# Shaping a helical minibinder against FtsE

The starting design is an 83-residue minibinder that lays its first and third helices against FtsE, an ATP-binding cell division protein from Pseudomonadota.

Target sequence: MDGTMVRFHNVSLRYATGFEALHNISFHIKPGQFIFLTGHSGAGKTSILKLIYQAETPSEGAILLNNRNIEHLPHKQLPALRRGIGVIFQDYKLLYDRTVYENVALAMEVAGQPTDKIEIQVERTLEYVGLKERMFHNPIALSGGEQQRVAIARAIVNRPPLVIADEPTGNLDKAMGQRIMGLFQSLHQQGTTIIVVTHDVEMAQQMGHPIIIMEDGQILTTLEGRP

Starting sequence: MKSFEELLRELQDEVSMLYNDMLLDDDPEDIREAERLIEEILRFFRRNADGKEDLELVEEIYRLEGIYRRIIKHVRPERRRRR

The predicted pose of the binder on its target:
Amino acid sequence: MDGTMVRFHNVSLRYATGFEALHNISFHIKPGQFIFLTGHSGAGKTSILKLIYQAETPSEGAILLNNRNIEHLPHKQLPALRRGIGVIFQDYKLLYDRTVYENVALAMEVAGQPTDKIEIQVERTLEYVGLKERMFHNPIALSGGEQQRVAIARAIVNRPPLVIADEPTGNLDKAMGQRIMGLFQSLHQQGTTIIVVTHDVEMAQQMGHPIIIMEDGQILTTLEGRP
Amino acid sequence: MKSFEELLRELQDEVSMLYNDMLLDDDPEDIREAERLIEEILRFFRRNADGKEDLELVEEIYRLEGIYRRIIKHVRPERRRRR
């Protein structure tokens, strides 16, 4: 809560092949922080995100999410914990046989929200990301930047305290990438904890938030952000 | 014996897990396990409901079943999927 949104304590991750993707990783992200996670391809960045959203289980060490140690969390409590995490992917992961509205509404539907609240909140969220007029279009008709804004709307419609993004601008030109980062900055200013994985170190430095730099499954250094 | 309110809570949790597995993990075994648990809950409800239950509770169970059916069509190989 006050102290921890994400904490890794001596976390290692080994795949069945024997490859160790992460070597004794420790770091701490407080509620309300905006953190960049950088490094070249293969540095372990995606593995860290997978551990945060629980697509992987650590081979050693412990992870806390929102002050809860997830290693011993009963399985039936996991859905509630995961509902507090909005996730954005480089490849959008949209449902292309559904409209923009339906993609965003589904996140609220699975969270158990009432139908009348869903309609209002989805429209507001799509307006926030600038897609209200595309609401009933199929995502296949949208540009990559528009598709990523649908994915952001989907991730934030339930107002999660934590948003994580994996290379959210990797498929976008510079101008649209800056617009997407502006949305993350706006969310951060509203109190949301933001973690962005990117290989674009110059952009990360220009935004002034702390940067964790990874190399070969280890944290190489952490750059402090501007006050 | 579980109450239907407890079944609704379990159904909600498992549908949420399936949605997250669709987005986050694509592991077919996790998807099959979620499907198995959801089908067990729905079968139990169908066998034990006698028409006297709270209408809002029943409507919510069917709403969640509808959501489940939509999600599972996207993650099973019998239908084309886009990701």

On binder helix 1, Tyr19 rests on a hydrophobic patch of the target, Met17, Met22 and Leu24 add further packing, and Asp13 and Asp21 pair with target arginines. Helix 3 brings Ile67 and Arg70 to target Glu109. All structures and binding changes here come from computer prediction, with no laboratory measurement. Each design is built from, and compared with, the best so far, called the incumbent.

## Tyrosine 19 to glutamine, leucine 24 to serine, arginine 63 to alanine

Binder Tyr19 covers target Leu106, Ala107 and Val110, Leu24 lies against target Tyr53, Val87 and Phe89, and Arg63 grazes target Glu109. The mutations are predicted to destabilize the complex greatly. No reliable binding arrangement emerges, probably because polar side chains replace two hydrophobic anchors.

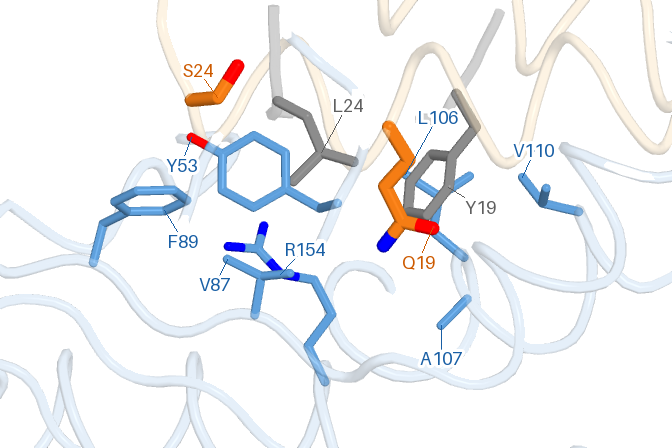
Leucine 24 to serine and tyrosine 19 to glutamine, with old side chains gray, new ones orange, and target residues including Phe89 and Leu106 blue. These views use one predicted model apiece and draw its polar contacts as dashes; some don't hold up in repeat predictions, and the text doesn't count them.

## Glutamine 12 to tryptophan, aspartate 13 to lysine

Binder Gln12 hydrogen-bonds to the backbone of target Val110, while Asp13 touches target Pro79 and forms a salt bridge with target Arg83. This pair is predicted to destabilize the complex. Trp12 keeps the hydrogen bond and adds packing against target Ala111 and Gly112, but Lys13 loses the salt bridge, and binder Met17 leaves target Leu78. Reversing a charge near an arginine may cost more than the tryptophan gains.

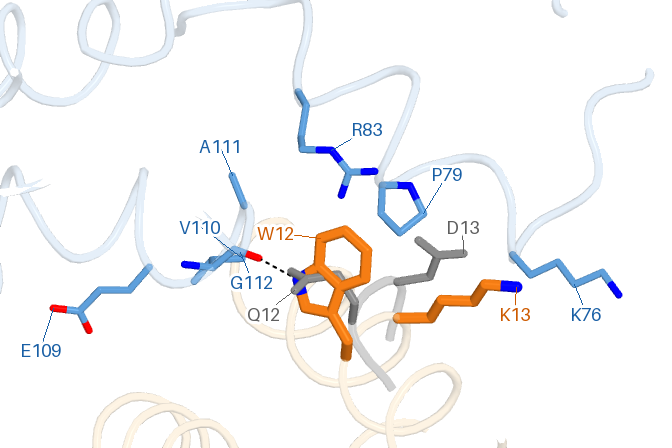
Glutamine 12 to tryptophan and aspartate 13 to lysine, with target Pro79, Arg83 and Val110.

## Tyrosine 19 to serine

This mutation changes only the binder ring covering target Leu106, Ala107 and Val110. Severe destabilization is predicted, and the binder can no longer be placed with confidence. Serine keeps a hydroxyl but has little nonpolar surface, which suggests that the patch needs hydrophobic bulk.

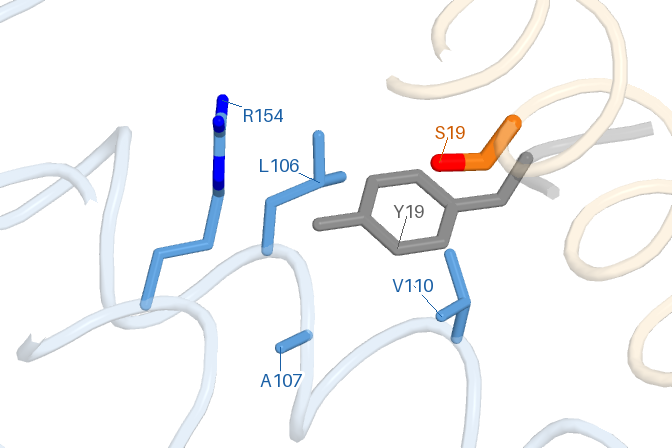
Tyrosine 19 to serine, with target Leu106, Ala107 and Val110.

## Histidine 74 to glutamine

His74, on binder helix 3, leans against target Leu95. With glutamine, predicted stability is about the same, and the starting design remains the incumbent. Gln74 also reaches Leu95, so this contact apparently needs no ring.

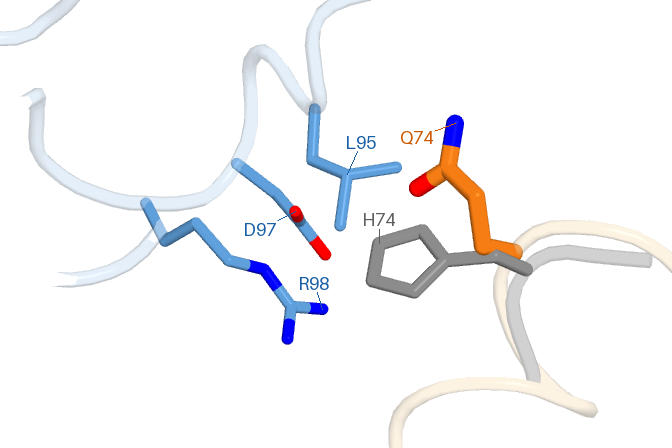
Histidine 74 to glutamine, with target Leu95, Asp97 and Arg98.

## Tyrosine 19 to methionine, arginine 82 to valine, arginine 83 to aspartate

Binder Tyr19 occupies the hydrophobic patch, whereas the binder's own Arg82 and Arg83, at its C terminus, make no lasting target contact. Together the mutations are predicted to destabilize the complex. Met19 holds target Leu106 and Ala107 but misses Val110. Elsewhere, binder Val15, Leu23 and Asp26 gain contacts with target Val110, Arg154 and Lys93, respectively. A flexible chain may fill the patch less well than a ring, though the terminal mutations could contribute.

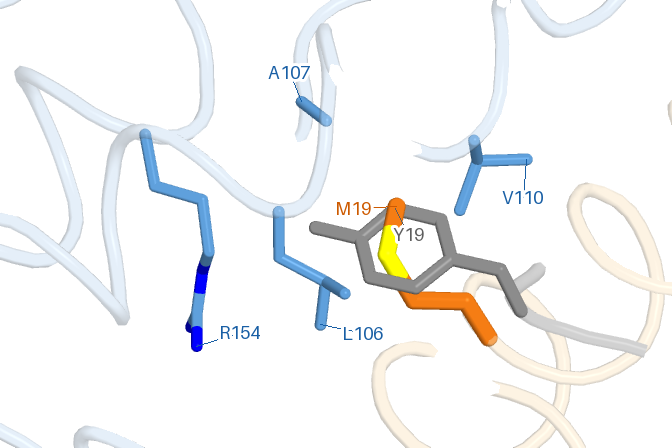
Tyrosine 19 to methionine, with target Leu106, Ala107 and Val110.

## Asparagine 20 to aspartate, phenylalanine 44 to glutamate

Asn20 on binder helix 1 lies against target Arg82, and Phe44 on helix 2 has no consistent target contact. These mutations are predicted to stabilize the complex, and both enter the new incumbent. Asp20 keeps the packing and adds a salt bridge to that arginine, which binder Leu24 now also touches, while binder Asp13 slips off target Pro79. Adding a complementary charge with little change in shape is the likely benefit, although neither mutation is tested alone.

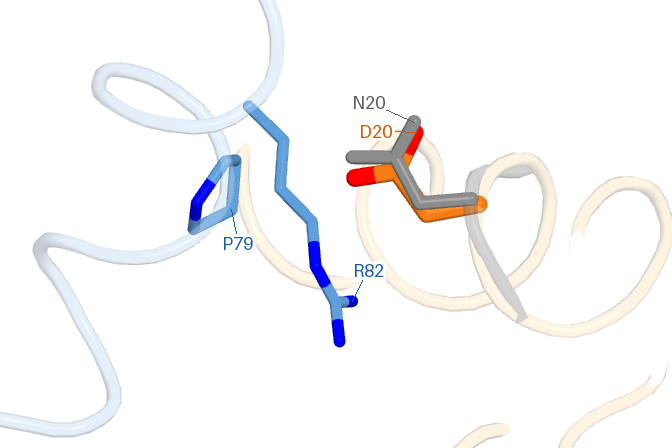
Asparagine 20 to aspartate, with target Pro79 and Arg82.

## Proline 77 to phenylalanine

Pro77, late in binder helix 3, has no regular partner on the target. Phenylalanine is predicted to stabilize the complex and is carried forward. Its ring settles against target Asp97, and binder His74 gains a hydrogen bond to the same residue. The added contacts plausibly explain the gain, and removing proline may also steady the helix.

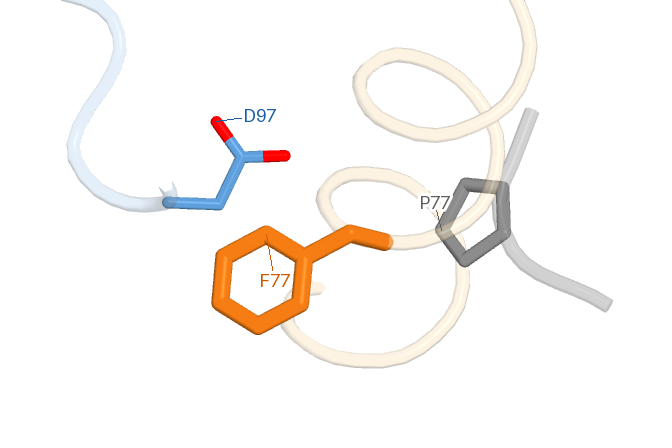
Proline 77 to phenylalanine, with target Asp97.

## Isoleucine 67 to lysine

Binder Ile67 sits against target Glu109, the salt-bridge partner of binder Arg70. The mutation is predicted to destabilize the complex strongly. Lys67 touches the glutamate without forming a salt bridge, and Arg70 loses its own. New contacts from binder Asp21 and Leu23 to target Arg82 and Phe89 do not compensate. A second long, positive side chain seems to disrupt an established charge pair.

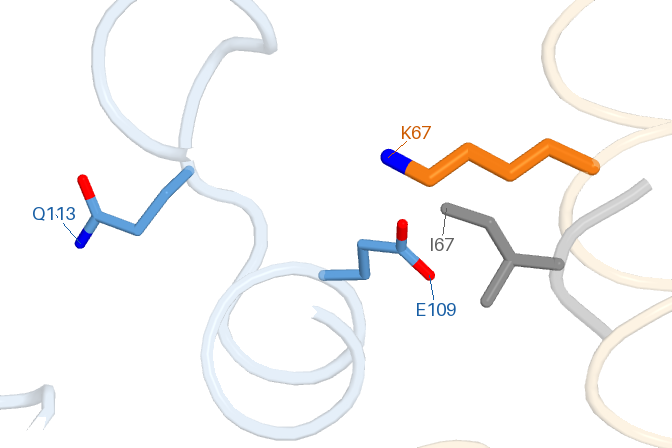
Isoleucine 67 to lysine, with target Glu109 and Gln113 and the old binder overlaid on the new pose.

## Tyrosine 19 to phenylalanine, leucine 23 to phenylalanine, isoleucine 71 to arginine

In the binder, Tyr19 covers the hydrophobic patch, Leu23 meets target Arg154, and Ile71 brushes target Leu106. The predicted result is a large destabilization. Phe19 keeps the patch contacts and Phe23 extends to target Phe89 and Lys93, but Arg71 finds no steady partner. Binder Asp21 takes over the salt bridge from Asp20, while Met17 and Met22 lose target His75 and Leu95. Extra bulk at position 23 or charge near the patch may unsettle the interface, and a role for the tyrosine hydroxyl cannot be excluded.

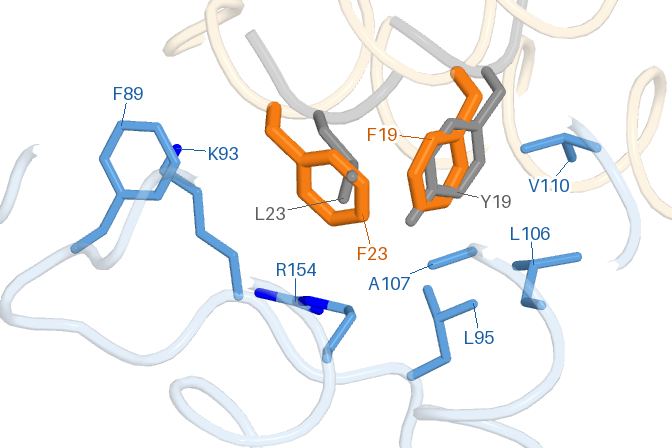
Tyrosine 19 and leucine 23 to phenylalanine, with target Phe89, Lys93, Leu106 and Arg154.

## Methionine 17 to leucine, isoleucine 67 to threonine, lysine 73 to glutamate

Binder Met17 nestles among target His75, Leu78 and Pro79, Ile67 abuts target Glu109, and Lys73 just reaches target Asp97. This design is predicted to stabilize the complex and becomes the incumbent. Leu17 keeps the same partners, and Glu73 remains marginal. Thr67 adds a hydrogen bond to Glu109, and binder Ile71 now rests on target Leu106. A small hydrogen-bond donor may suit the glutamate because it leaves binder Arg70 paired, but the three effects cannot be separated.

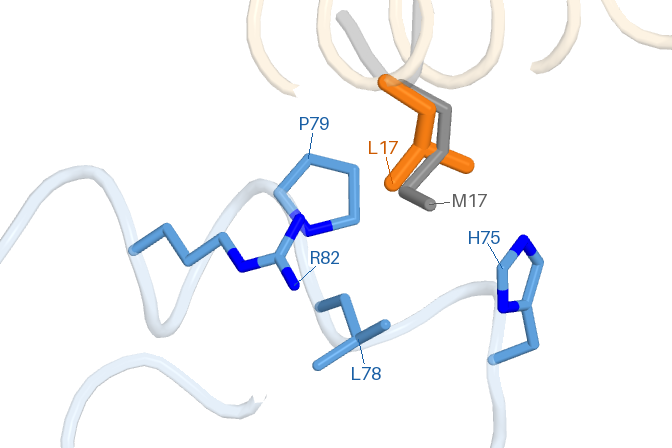
Methionine 17 to leucine, with target His75, Leu78 and Pro79.

## Leucine 17 to tyrosine, glutamate 73 to aspartate, histidine 74 to phenylalanine

Binder Leu17 contacts target His75, Leu78 and Pro79. Glu73 skims target Asp97, while His74 hydrogen-bonds to it and touches target Leu95. The combination is predicted to destabilize the complex. Tyr17 adds hydrogen bonding to His75 and Asp73 stays peripheral, but Phe74 retains only packing, and binder Arg70 comes close to the like-charged target Arg98. The lost bond to Asp97 and this repulsion may outweigh the gains.

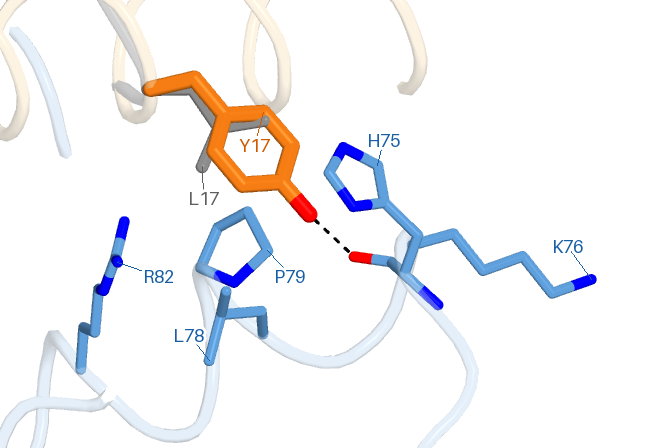
Leucine 17 to tyrosine, with target His75, Leu78 and Pro79.

## Aspartate 21 to threonine, leucine 37 to arginine, arginine 82 to lysine

None of these binder residues holds a persistent target contact in the incumbent. Predicted stability hardly changes, and the mutations are not kept. Only Arg37, on helix 2, reaches the target, lightly touching His75, so these positions appear peripheral.

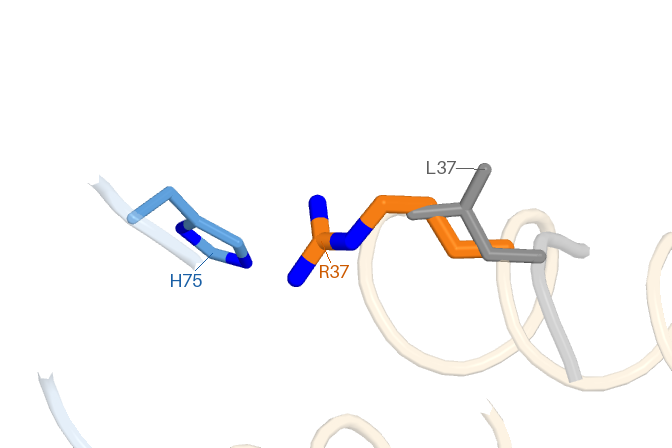
Leucine 37 to arginine, with target His75.

## Leucine 37 to arginine

Here binder Leu37, which has no steady target partner, changes alone. The design is predicted to leave the complex about as stable as before, so the incumbent stands. Arg37 now hydrogen-bonds to target His75, but a bond at the rim may do little more than replace one with water.

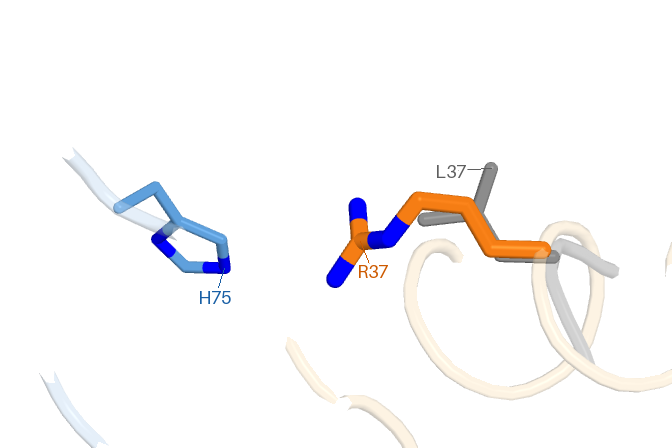
The single mutation of leucine 37 to arginine, with target His75.

## Tyrosine 19 to valine

In the incumbent, binder Tyr19 lies over target Leu106 and Val110. Valine is predicted to destabilize the complex. It touches both residues, while binder Leu23 gains a backbone hydrogen bond to target Lys93 and binder Arg70 approaches target Arg98. Valine probably buries less surface than tyrosine, and its branched shape is less favorable in helices.

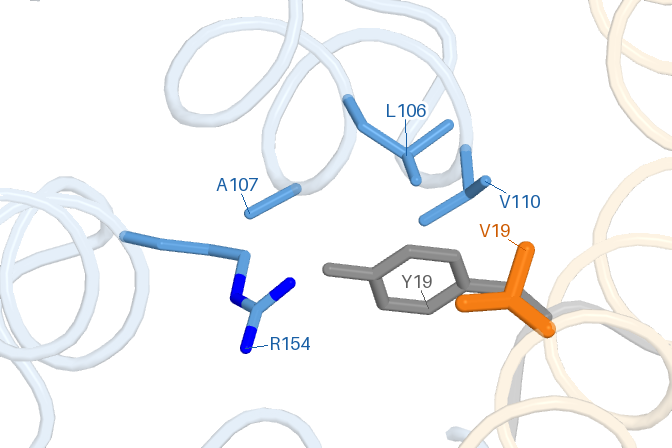
Tyrosine 19 to valine, with target Leu106, Ala107 and Val110.

## Tyrosine 19 to phenylalanine, leucine 23 to valine, isoleucine 71 to proline

Binder Tyr19 and Ile71 both press on target Leu106, and Leu23 lightly touches target Lys93, Leu95 and Arg154. These mutations are predicted to destabilize the complex severely. The binder shifts: Phe19 meets target Leu95 and Leu106, Val23 meets target Phe89 and Lys93, and Pro71 has no lasting contact. Binder Leu17 and Met22 lose target Leu78 and Leu95. Proline may distort helix 3, but both Phe19 designs also alter positions 23 and 71, leaving the cause unresolved.

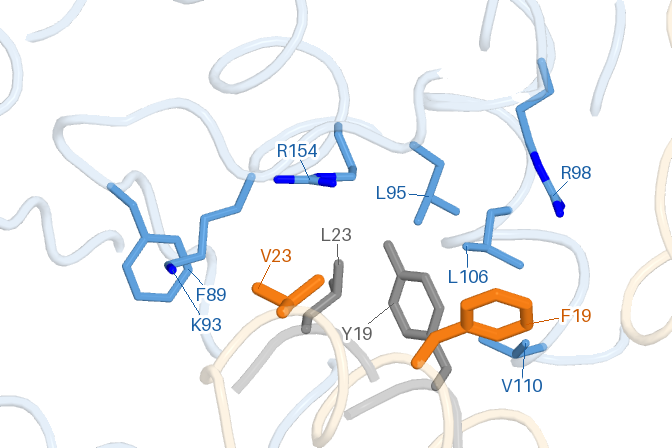
Tyrosine 19 to phenylalanine and leucine 23 to valine, with target Phe89, Lys93, Leu95 and Leu106.

## The mutations carried forward

The best design combines asparagine 20 to aspartate, phenylalanine 44 to glutamate, proline 77 to phenylalanine, methionine 17 to leucine, isoleucine 67 to threonine and lysine 73 to glutamate. Together they are predicted to stabilize the complex greatly relative to the start, with a confidently modelled interface.

Final sequence: MKSFEELLRELQDEVSLLYDDMLLDDDPEDIREAERLIEEILREFRRNADGKEDLELVEEIYRLEGTYRRIIEHVRFERRRRR

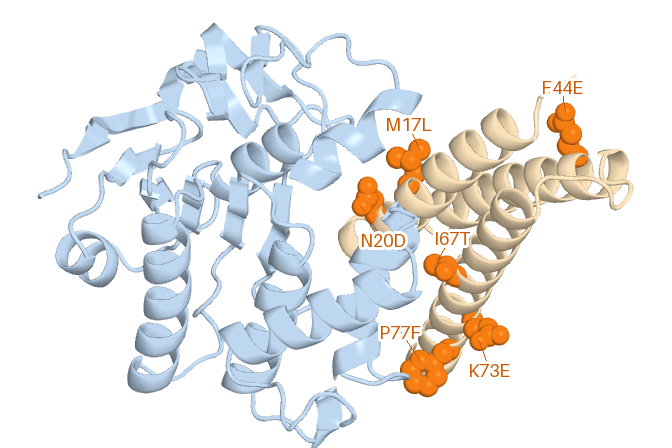
The whole final complex, with the target pale blue, the binder pale orange, and side chains that differ from the start as orange spheres.

## What FtsE wants from a binder

On binder helix 1, the predictions favor tyrosine at position 19 over target Leu106 and Val110. Around it, the favored designs place hydrophobic side chains at 17, 22 and 24, facing target Leu78, Leu95 and Phe89, and aspartate at 20, paired with target Arg82. On helix 3, they use Thr67 and Arg70 to engage target Glu109, Ile71 to cover target Leu106, and a hydrogen-bonding histidine at 74 with an aromatic ring at 77 to meet target Asp97.

The predictions argue against shrinking binder Tyr19, especially to a small polar residue, and against lysine at 67. With less certainty, because other mutations accompany them, they disfavor lysine at 13, arginine or proline at 71, and phenylalanine at 74. New contacts appear most useful when the existing hydrophobic anchors and charge pairs stay intact.